Target, D-ribose pyranase (possibly one domain of it): MKKRGILNAQLSAYIAALGHMDTFMIGDAGMPIPEGVPVVDLALCGGVPTFIQTMDAVLEEAEVEFYTLAEEIHEKNPRLLAYIQEKLPGIGHEFIPHTELKRMSANVRFAIRTGEFTPYPNIILRAGVAFPA

Starting binder, a 122-residue nanobody: QVQLVESGGGSVQPGESLRLSCQASGRSVSGLYAAWYRQAPGKQRELVARILTRGKPYYGDSAWGRFTISRDNTRNTVYLQMTSLNVEDTAVYYCNGVYDSEDDPDIVKSYWGRGTQVTVSS

Co-folded model of the target and the binder:
Amino acid sequence: MKKRGILNAQLSAYIAALGHMDTFMIGDAGMPIPEGVPVVDLALCGGVPTFIQTMDAVLEEAEVEFYTLAEEIHEKNPRLLAYIQEKLPGIGHEFIPHTELKRMSANVRFAIRTGEFTPYPNIILRAGVAFPA
Amino acid sequence: QVQLVESGGGSVQPGESLRLSCQASGRSVSGLYAAWYRQAPGKQRELVARILTRGKPYYGDSAWGRFTISRDNTRNTVYLQMTSLNVEDTAVYYCNGVYDSEDDPDIVKSYWGRGTQVTVSS
């Protein structure tokens, strides 16, 4: 058994396989996942795991250089937006309509489904470099 | 049935320009989230440029300032205008398009072209 970090074997393998510039998604319990995108389904029940719990675990093991969020998060989930901005300060980012974020998700390496029930908690993350250039 | 066909690849010298075309059939590019990816031998596929259905572009670091993505609804085509090409731009370039499913608009469908080779050599 691993002493620390992500215990889920499938998730650990997907994160380990990320190259520079690869993208992946963390999304809510109801997120439709595009055909052909591998899904790591962590949802146990409503609110378990939360988006924040999942993001914290992922960011312990993955270097991230850019993120994309739905524009709707500003109005509909400002608390989650504040968490993301504090967790990823100074990181390049963009906001696009949720409908476009869904289309963009067709090109991620994998998606992580959480038990998150609050609105618009879908983030696409781009893997960075874990070592100095 | 949706098909994407790339054209406009070829061999050029450093500093020259090429325009790649991605002709769509079966559905309009006006509803198309479109992207250009490239893959050099032994390297991972990387995003070059992406254009939202409403026309907002994004460029990867390797393309920024040199390449322009555009959409022509009249010709049902997505373009990649490449300028100031260098040897590192040598790759197969792939057109990607993503549509909402006609059966369920919450589901998206991704389509890929076969690729067009771009070779930059002195």

The site centred on a target helix carrying Glu100, Lys102, Arg103, Met104, Ala106 and Asn107. Around it lay strand residues such as Phe66, Glu94, Ile96 and Arg126, and a loop running from Pro32 to Glu35. Numbering is sequential along each chain and follows no antibody scheme.

Every structure and outcome here came from a prediction model, and none was measured in a lab.

## Mutant 1: N96G

The binder's Asn96, in CDR3, hydrogen-bonded to the target's Asn107. In this model, N96G appeared to leave the binder far worse at binding, and the starting design remained the running best.

No reliable complex emerged. Glycine has no side chain to make that bond and also loosens the backbone, so either effect could have been responsible.

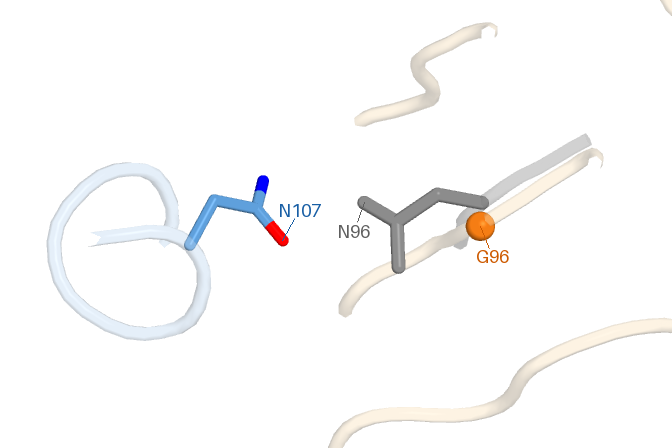
N96G beside the target's Asn107, with the old side chain in gray, the new one in orange and target residues in blue. Only one of the repeated predictions is pictured each time, with dashes for its possible hydrogen bonds; a bond that most other predictions lack is treated as absent in the text.

## Mutant 2: G55D

The binder's Gly55, in CDR2, had no consistent contact with the target. G55D gave a much worse predicted binder and was dropped.

The model could not place this mutant with confidence, and no lost contact explained why. Glycine tolerates backbone angles that other residues resist, so it may have been shaping the loop. The added negative charge could also have mattered.

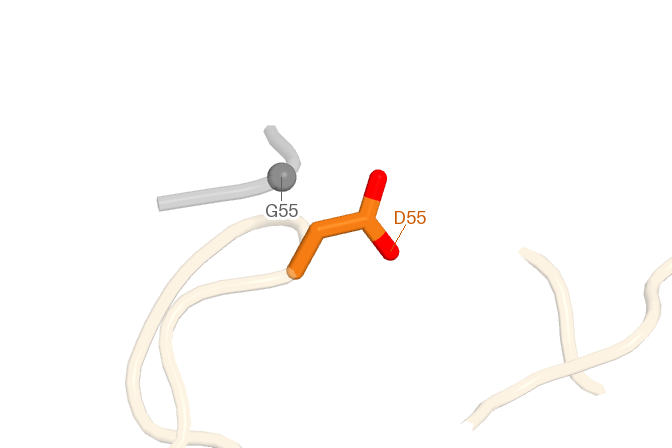
G55D, with no target residue near enough to draw.

## Mutant 3: L32M+Y58H

The binder's Leu32, in CDR1, made no lasting target contact, while Tyr58 in CDR2 lay against the target's Phe66 and hydrogen-bonded to Arg126. The L32M+Y58H variant gained predicted affinity and became the running best.

Met32 also stayed off the target. His58 kept the bond to Arg126 without the Phe66 packing in this prediction, and the binder's Asp61 came to rest against the target's Met21. A smaller polar ring may have suited this partly charged patch, but neither replacement was tested alone, so the credit could not be assigned.

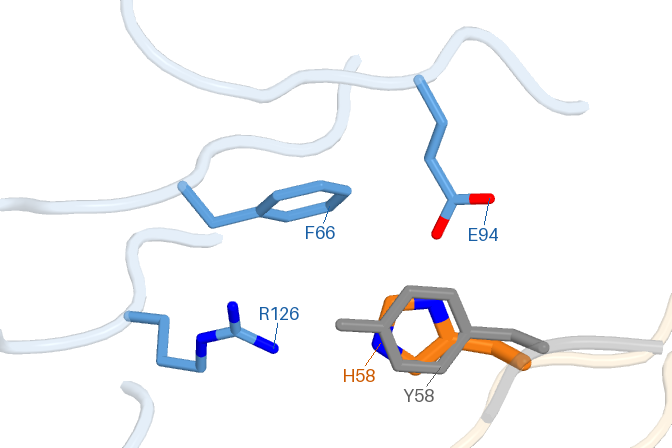
Y58H with the target's Phe66, Glu94 and Arg126.

## Mutant 4: I107Q

The binder's Ile107, in CDR3, had no regular partner on the target. In the model, I107Q appeared to make the binder better at binding, and it was carried forward.

Gln107 brushed the target's Pro32, Ile33, Pro34 and Glu35. A flexible polar side chain plausibly suited the edge of this loop better than a branched hydrophobic one, although such light contacts were thin evidence for a mechanism.

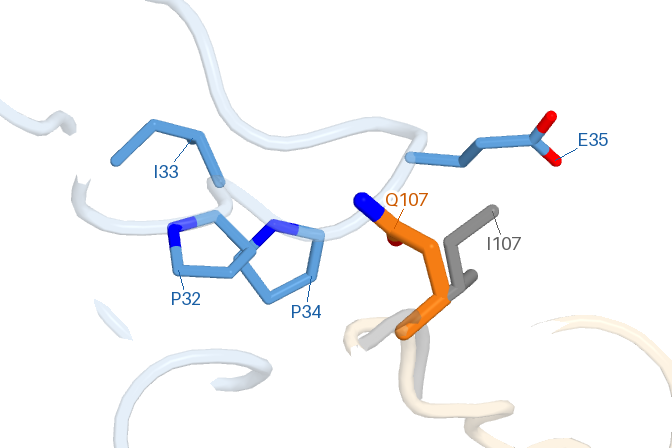
I107Q alongside the target loop from Pro32 to Glu35.

## Mutant 5: R54K

The binder's Arg54, in CDR2, only grazed the target's Pro97 and Glu100. R54K brought no real change in predicted binding, so the running best stood.

Lys54 made a hydrogen bond to Glu100 involving the backbone. Exchanging one long, positive side chain for another probably changed little, and the new bond brought no evident benefit.

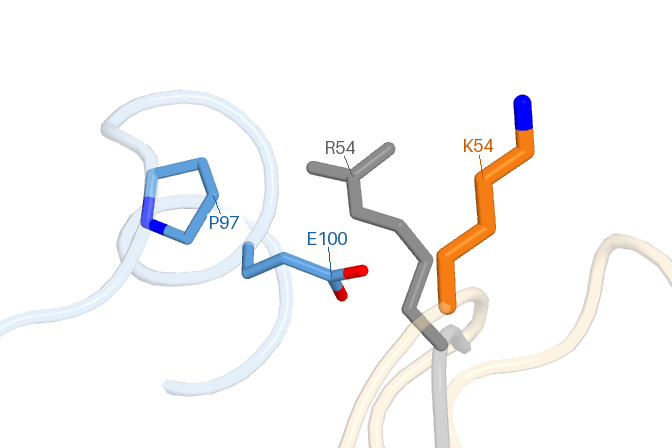
R54K near the target's Pro97 and Glu100.

## Mutant 6: R50N+R54S

In CDR2, the binder's Arg50 formed a salt bridge with the target's Glu94 and pressed against Met104, while Arg54 lightly touched Pro97 and Glu100. The R50N+R54S variant roughly kept its predicted affinity and was not adopted.

Asn50 lost touch with the target, and Ser54 made a backbone hydrogen bond to Glu100. The binder's His58, which by now packed against Phe66 in the running best, left it to pack against and hydrogen-bond with Glu94. These new contacts may have offset the missing salt bridge.

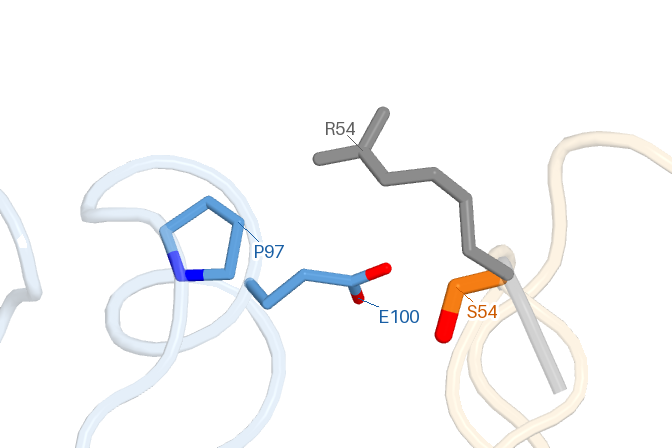
R54S near the target's Pro97 and Glu100.

## Mutant 7: V108I

The binder's Val108, in CDR3, nestled against the target's Pro34, Lys102 and Arg103. In this model, V108I appeared to leave the binder much poorer at binding, and it was discarded.

There was no dependable pose to inspect. Isoleucine is only slightly larger than valine, which suggested that the space between the target's loop and helix had little room to spare.

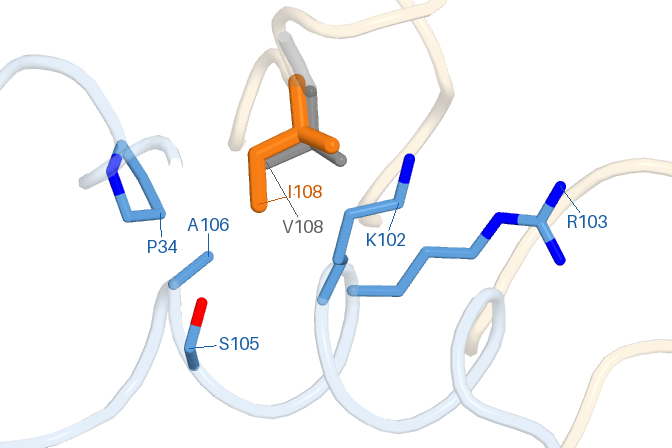
V108I among the target's Pro34, Lys102, Arg103, Ser105 and Ala106.

## Mutant 8: P105Q

The binder's Pro105, in CDR3, made only glancing contact with the target's Lys102. P105Q produced a far worse binder by prediction, and proline stayed.

The model found no convincing binding arrangement. So slight a contact hardly explained that. More likely, proline's rigid ring helped position the neighbouring binder residues, including Asp106, which paired with Lys102.

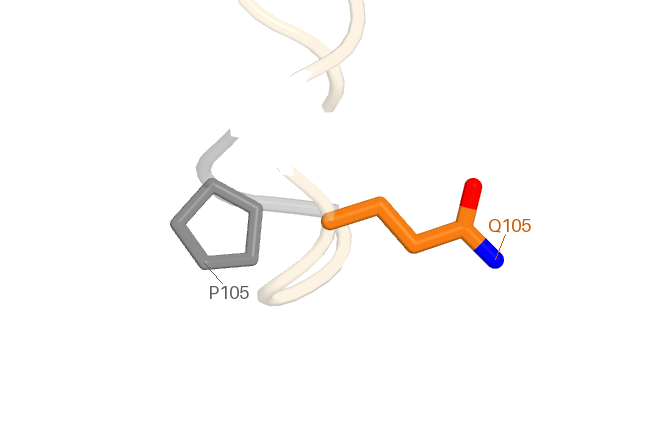
P105Q, with no target residue within drawing range.

## Mutant 9: R54T

The binder's Arg54 still sat at the fringe of the target's Pro97 and Glu100. The R54T variant gained affinity in the prediction and took over as the running best.

Thr54 merely skimmed Glu100, so the contacts did not explain the gain. Losing charge or bulk was not obviously enough, since the earlier serine mutant had been neutral, albeit with a second replacement. Threonine's branched side chain may have steadied CDR2.

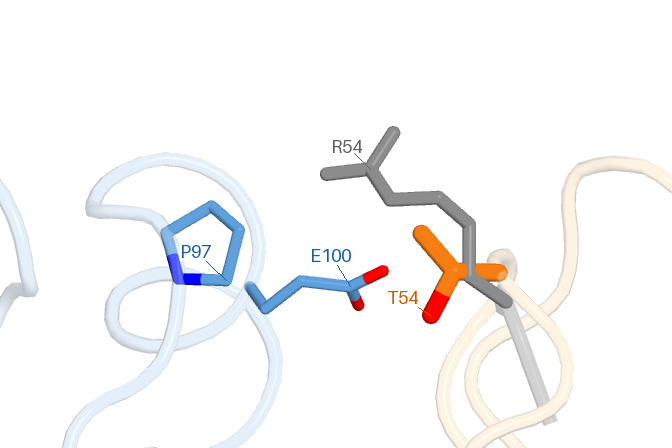
R54T near the target's Pro97 and Glu100.

## Mutant 10: S30R

The binder's Ser30, in CDR1, had no persistent contact with the target. In the model, S30R appeared to leave the binder no better or worse at binding, and it was not kept.

Arg30 found no partner either. The position probably faced solvent, where a long, charged side chain could be accommodated without contributing anything.

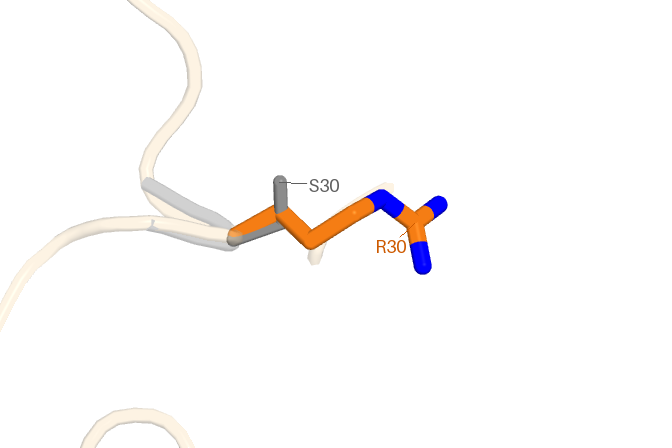
S30R, with no target residue close enough to show.

## Mutant 11: L52S+T54S

The binder's Leu52, in CDR2, rested on the target's Ile96 and Glu100, while Thr54 just reached Glu100. L52S+T54S gave a far worse predicted binder, and both replacements were dropped.

Each serine made only faint contact with Glu100. The binder's Thr53 lost its packing and backbone hydrogen bond with that glutamate, and His58 came off Phe66. Removing leucine's hydrophobic cover from Ile96 was a likely way to unseat CDR2, but the pair also gave up the favourable threonine, so the cost could not be pinned on one position.

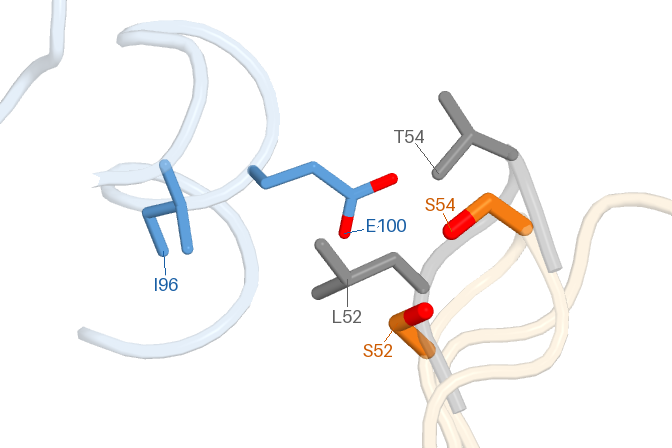
L52S+T54S with the target's Ile96 and Glu100.

## Mutant 12: V108I

This replacement recurred, now with Thr54 in the binder and Val108 sitting against the target's Pro34 and Arg103. The V108I variant lost predicted affinity, plainly but less severely than before, and valine stayed.

This time there was a pose to examine. Ile108 kept both partners and added Ala106, but the binder's Asp106 lost its packing against the target's Pro32. The extra bulk may have nudged CDR3 out of place, so an added contact did not mean a better fit.

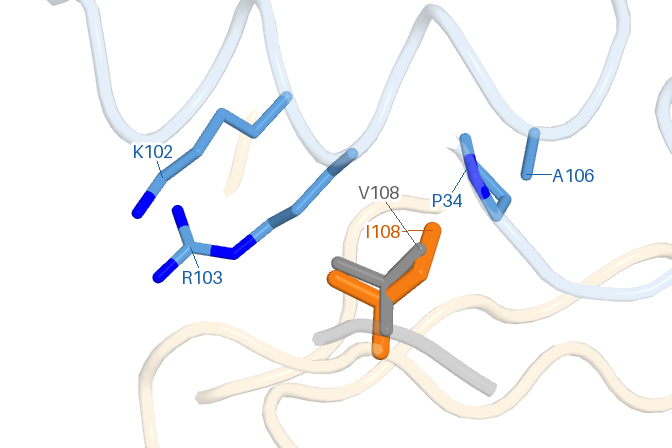
V108I with the target's Pro34, Lys102, Arg103 and Ala106.

## Mutant 13: R50I

The binder's Arg50 was salt-bridged to the target's Glu94. In this model, R50I appeared to leave the binder far worse at binding, and the running best was unchanged.

Ile50 only grazed Met104. The binder's His58 again moved from Phe66 to Glu94, its Tyr37 stopped packing against the target's Asn107, and its Asp61 no longer sat near the like-charged Glu65.

The lost salt bridge was probably not the whole story, because R50N+R54S had lost it without a net penalty. A branched hydrophobic residue may have fitted this polar neighbourhood worse than asparagine, though Ser54 could have masked a cost in that earlier pair.

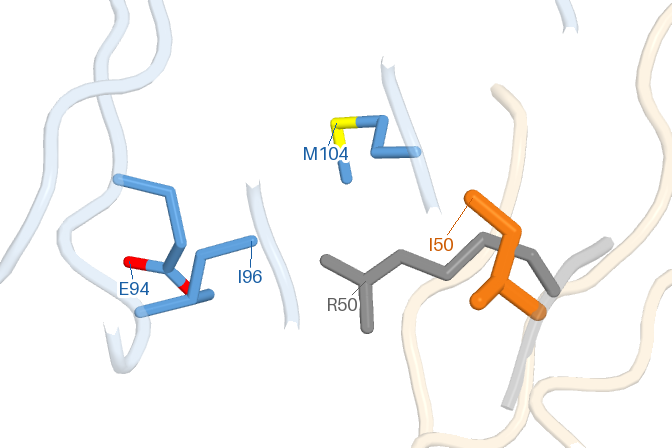
R50I with the target's Glu94, Ile96 and Met104.

## Mutant 14: D106L

The binder's Asp106, in CDR3, leaned on the target's Pro32 and formed a salt bridge with Lys102. D106L made no appreciable change to predicted binding and was not carried forward.

Leu106 touched both residues only lightly, and the binder's Tyr37 lost its packing on the target's Asn107. The salt bridge seemed dispensable, perhaps because an exposed ion pair gains little over having both charges in water.

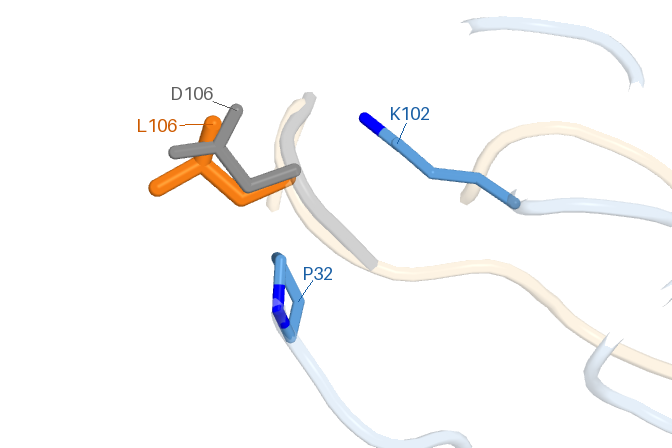
D106L beside the target's Pro32 and Lys102.

## Mutant 15: P105A+V108E

The binder's Pro105 brushed the target's Lys102, and Val108 fitted against Pro34 and Arg103. The P105A+V108E variant lost a great deal of predicted affinity and was set aside.

No trustworthy complex was predicted. Alanine removed a likely loop restraint, while glutamate put a charge into a close packing site, and nearby Arg103 apparently did not rescue it. Both positions had already proved sensitive, so either replacement might have sufficed.

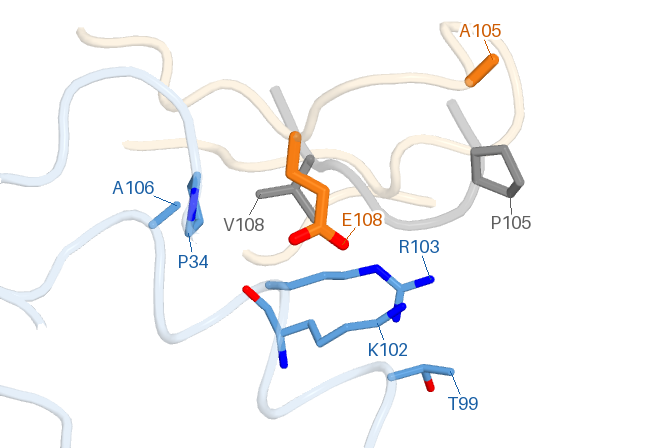
P105A+V108E with the target's Pro34, Thr99, Lys102, Arg103 and Ala106.

## Mutant 16: K56R

The binder's Lys56, in CDR2, made marginal contact with the target's Glu94 and Phe95. In the model, K56R appeared to leave binding about where it was, and lysine was retained.

Arg56 formed a salt bridge with the target's Glu71 and a hydrogen bond to the backbone of Phe95. The cost of immobilising a long side chain and displacing water may have cancelled their benefit.

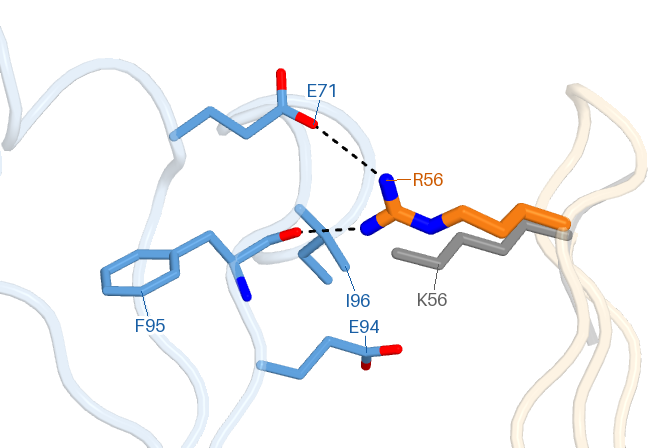
K56R with the target's Glu71, Glu94, Phe95 and Ile96.

## Mutant 17: V98P

The binder's Val98, in CDR3, sat against the target's Arg103 and Ala106. V98P gave a much worse predicted binder and was rejected.

The model settled on no clear pose. Proline lacks a backbone NH and restricts backbone angles, so it may have distorted the start of CDR3 as well as spoiling valine's fit against the helix.

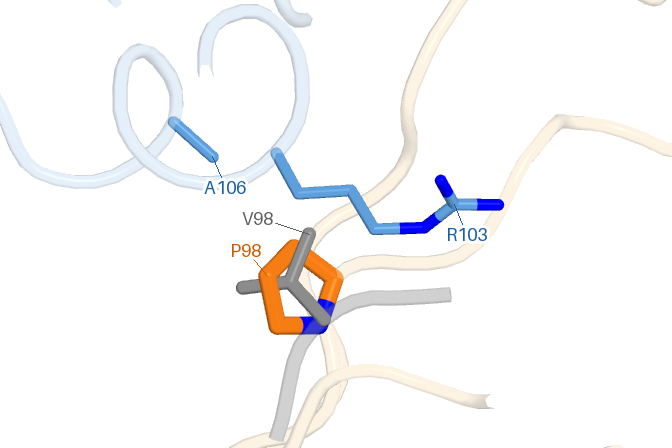
V98P facing the target's Arg103 and Ala106.

## The final design and what the target wanted

The overall best carried L32M+R54T+Y58H+I107Q: QVQLVESGGGSVQPGESLRLSCQASGRSVSGMYAAWYRQAPGKQRELVARILTTGKPHYGDSAWGRFTISRDNTRNTVYLQMTSLNVEDTAVYYCNGVYDSEDDPDQVKSYWGRGTQVTVSS

It was predicted to bind far better than the starting design, with a confidently modelled interface.

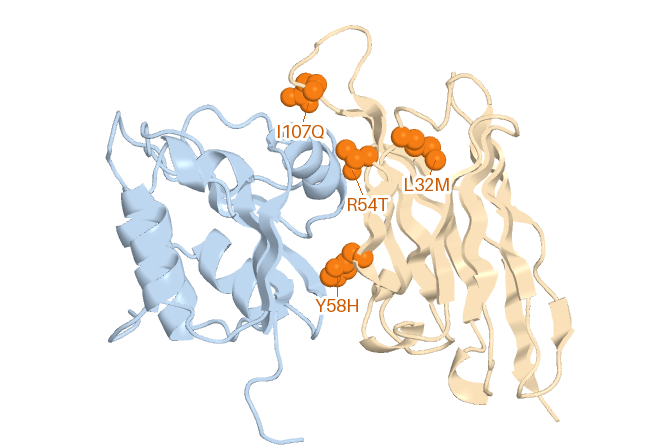
The whole final complex, with the target in pale blue, the binder in pale orange and side chains that differ from the start as orange spheres.

The predictions favoured a close fit along the target's helix. The binder's Val98 and Val108 supplied compact hydrophobic side chains on the target's Arg103, Ala106 and Pro34, and the binder's Asn96 supplied an amide for the target's Asn107. In CDR2, Leu52 covered the target's Ile96, while Thr53 hydrogen-bonded to Glu100. The binder's Tyr33 on Arg103 and Met104, Tyr37 on Asn107, Asp100 paired with Arg103 and Lys109 paired with Glu35 completed this arrangement, though none of these, nor Thr53, was varied.

The predicted gains came at the edges, from the binder's polar Thr54 and Gln107 and from the Met32 and His58 pair, with His58 finally resting on the target's Phe66. Salt bridges were a poor guide, since gaining one at binder position 56 or losing one at 106 changed little. At position 50, the predictions favoured keeping arginine, or at least a polar residue.

The things to avoid, by these predictions, were extra bulk and probably charge at binder position 108, a branched hydrophobic residue at 50, proline at 98, glycine at 96, and stripping down positions 52 and 54 together. They also favoured leaving the binder's Gly55 and Pro105 alone, since both seemed to matter for loop shape despite having little or no contact with the target.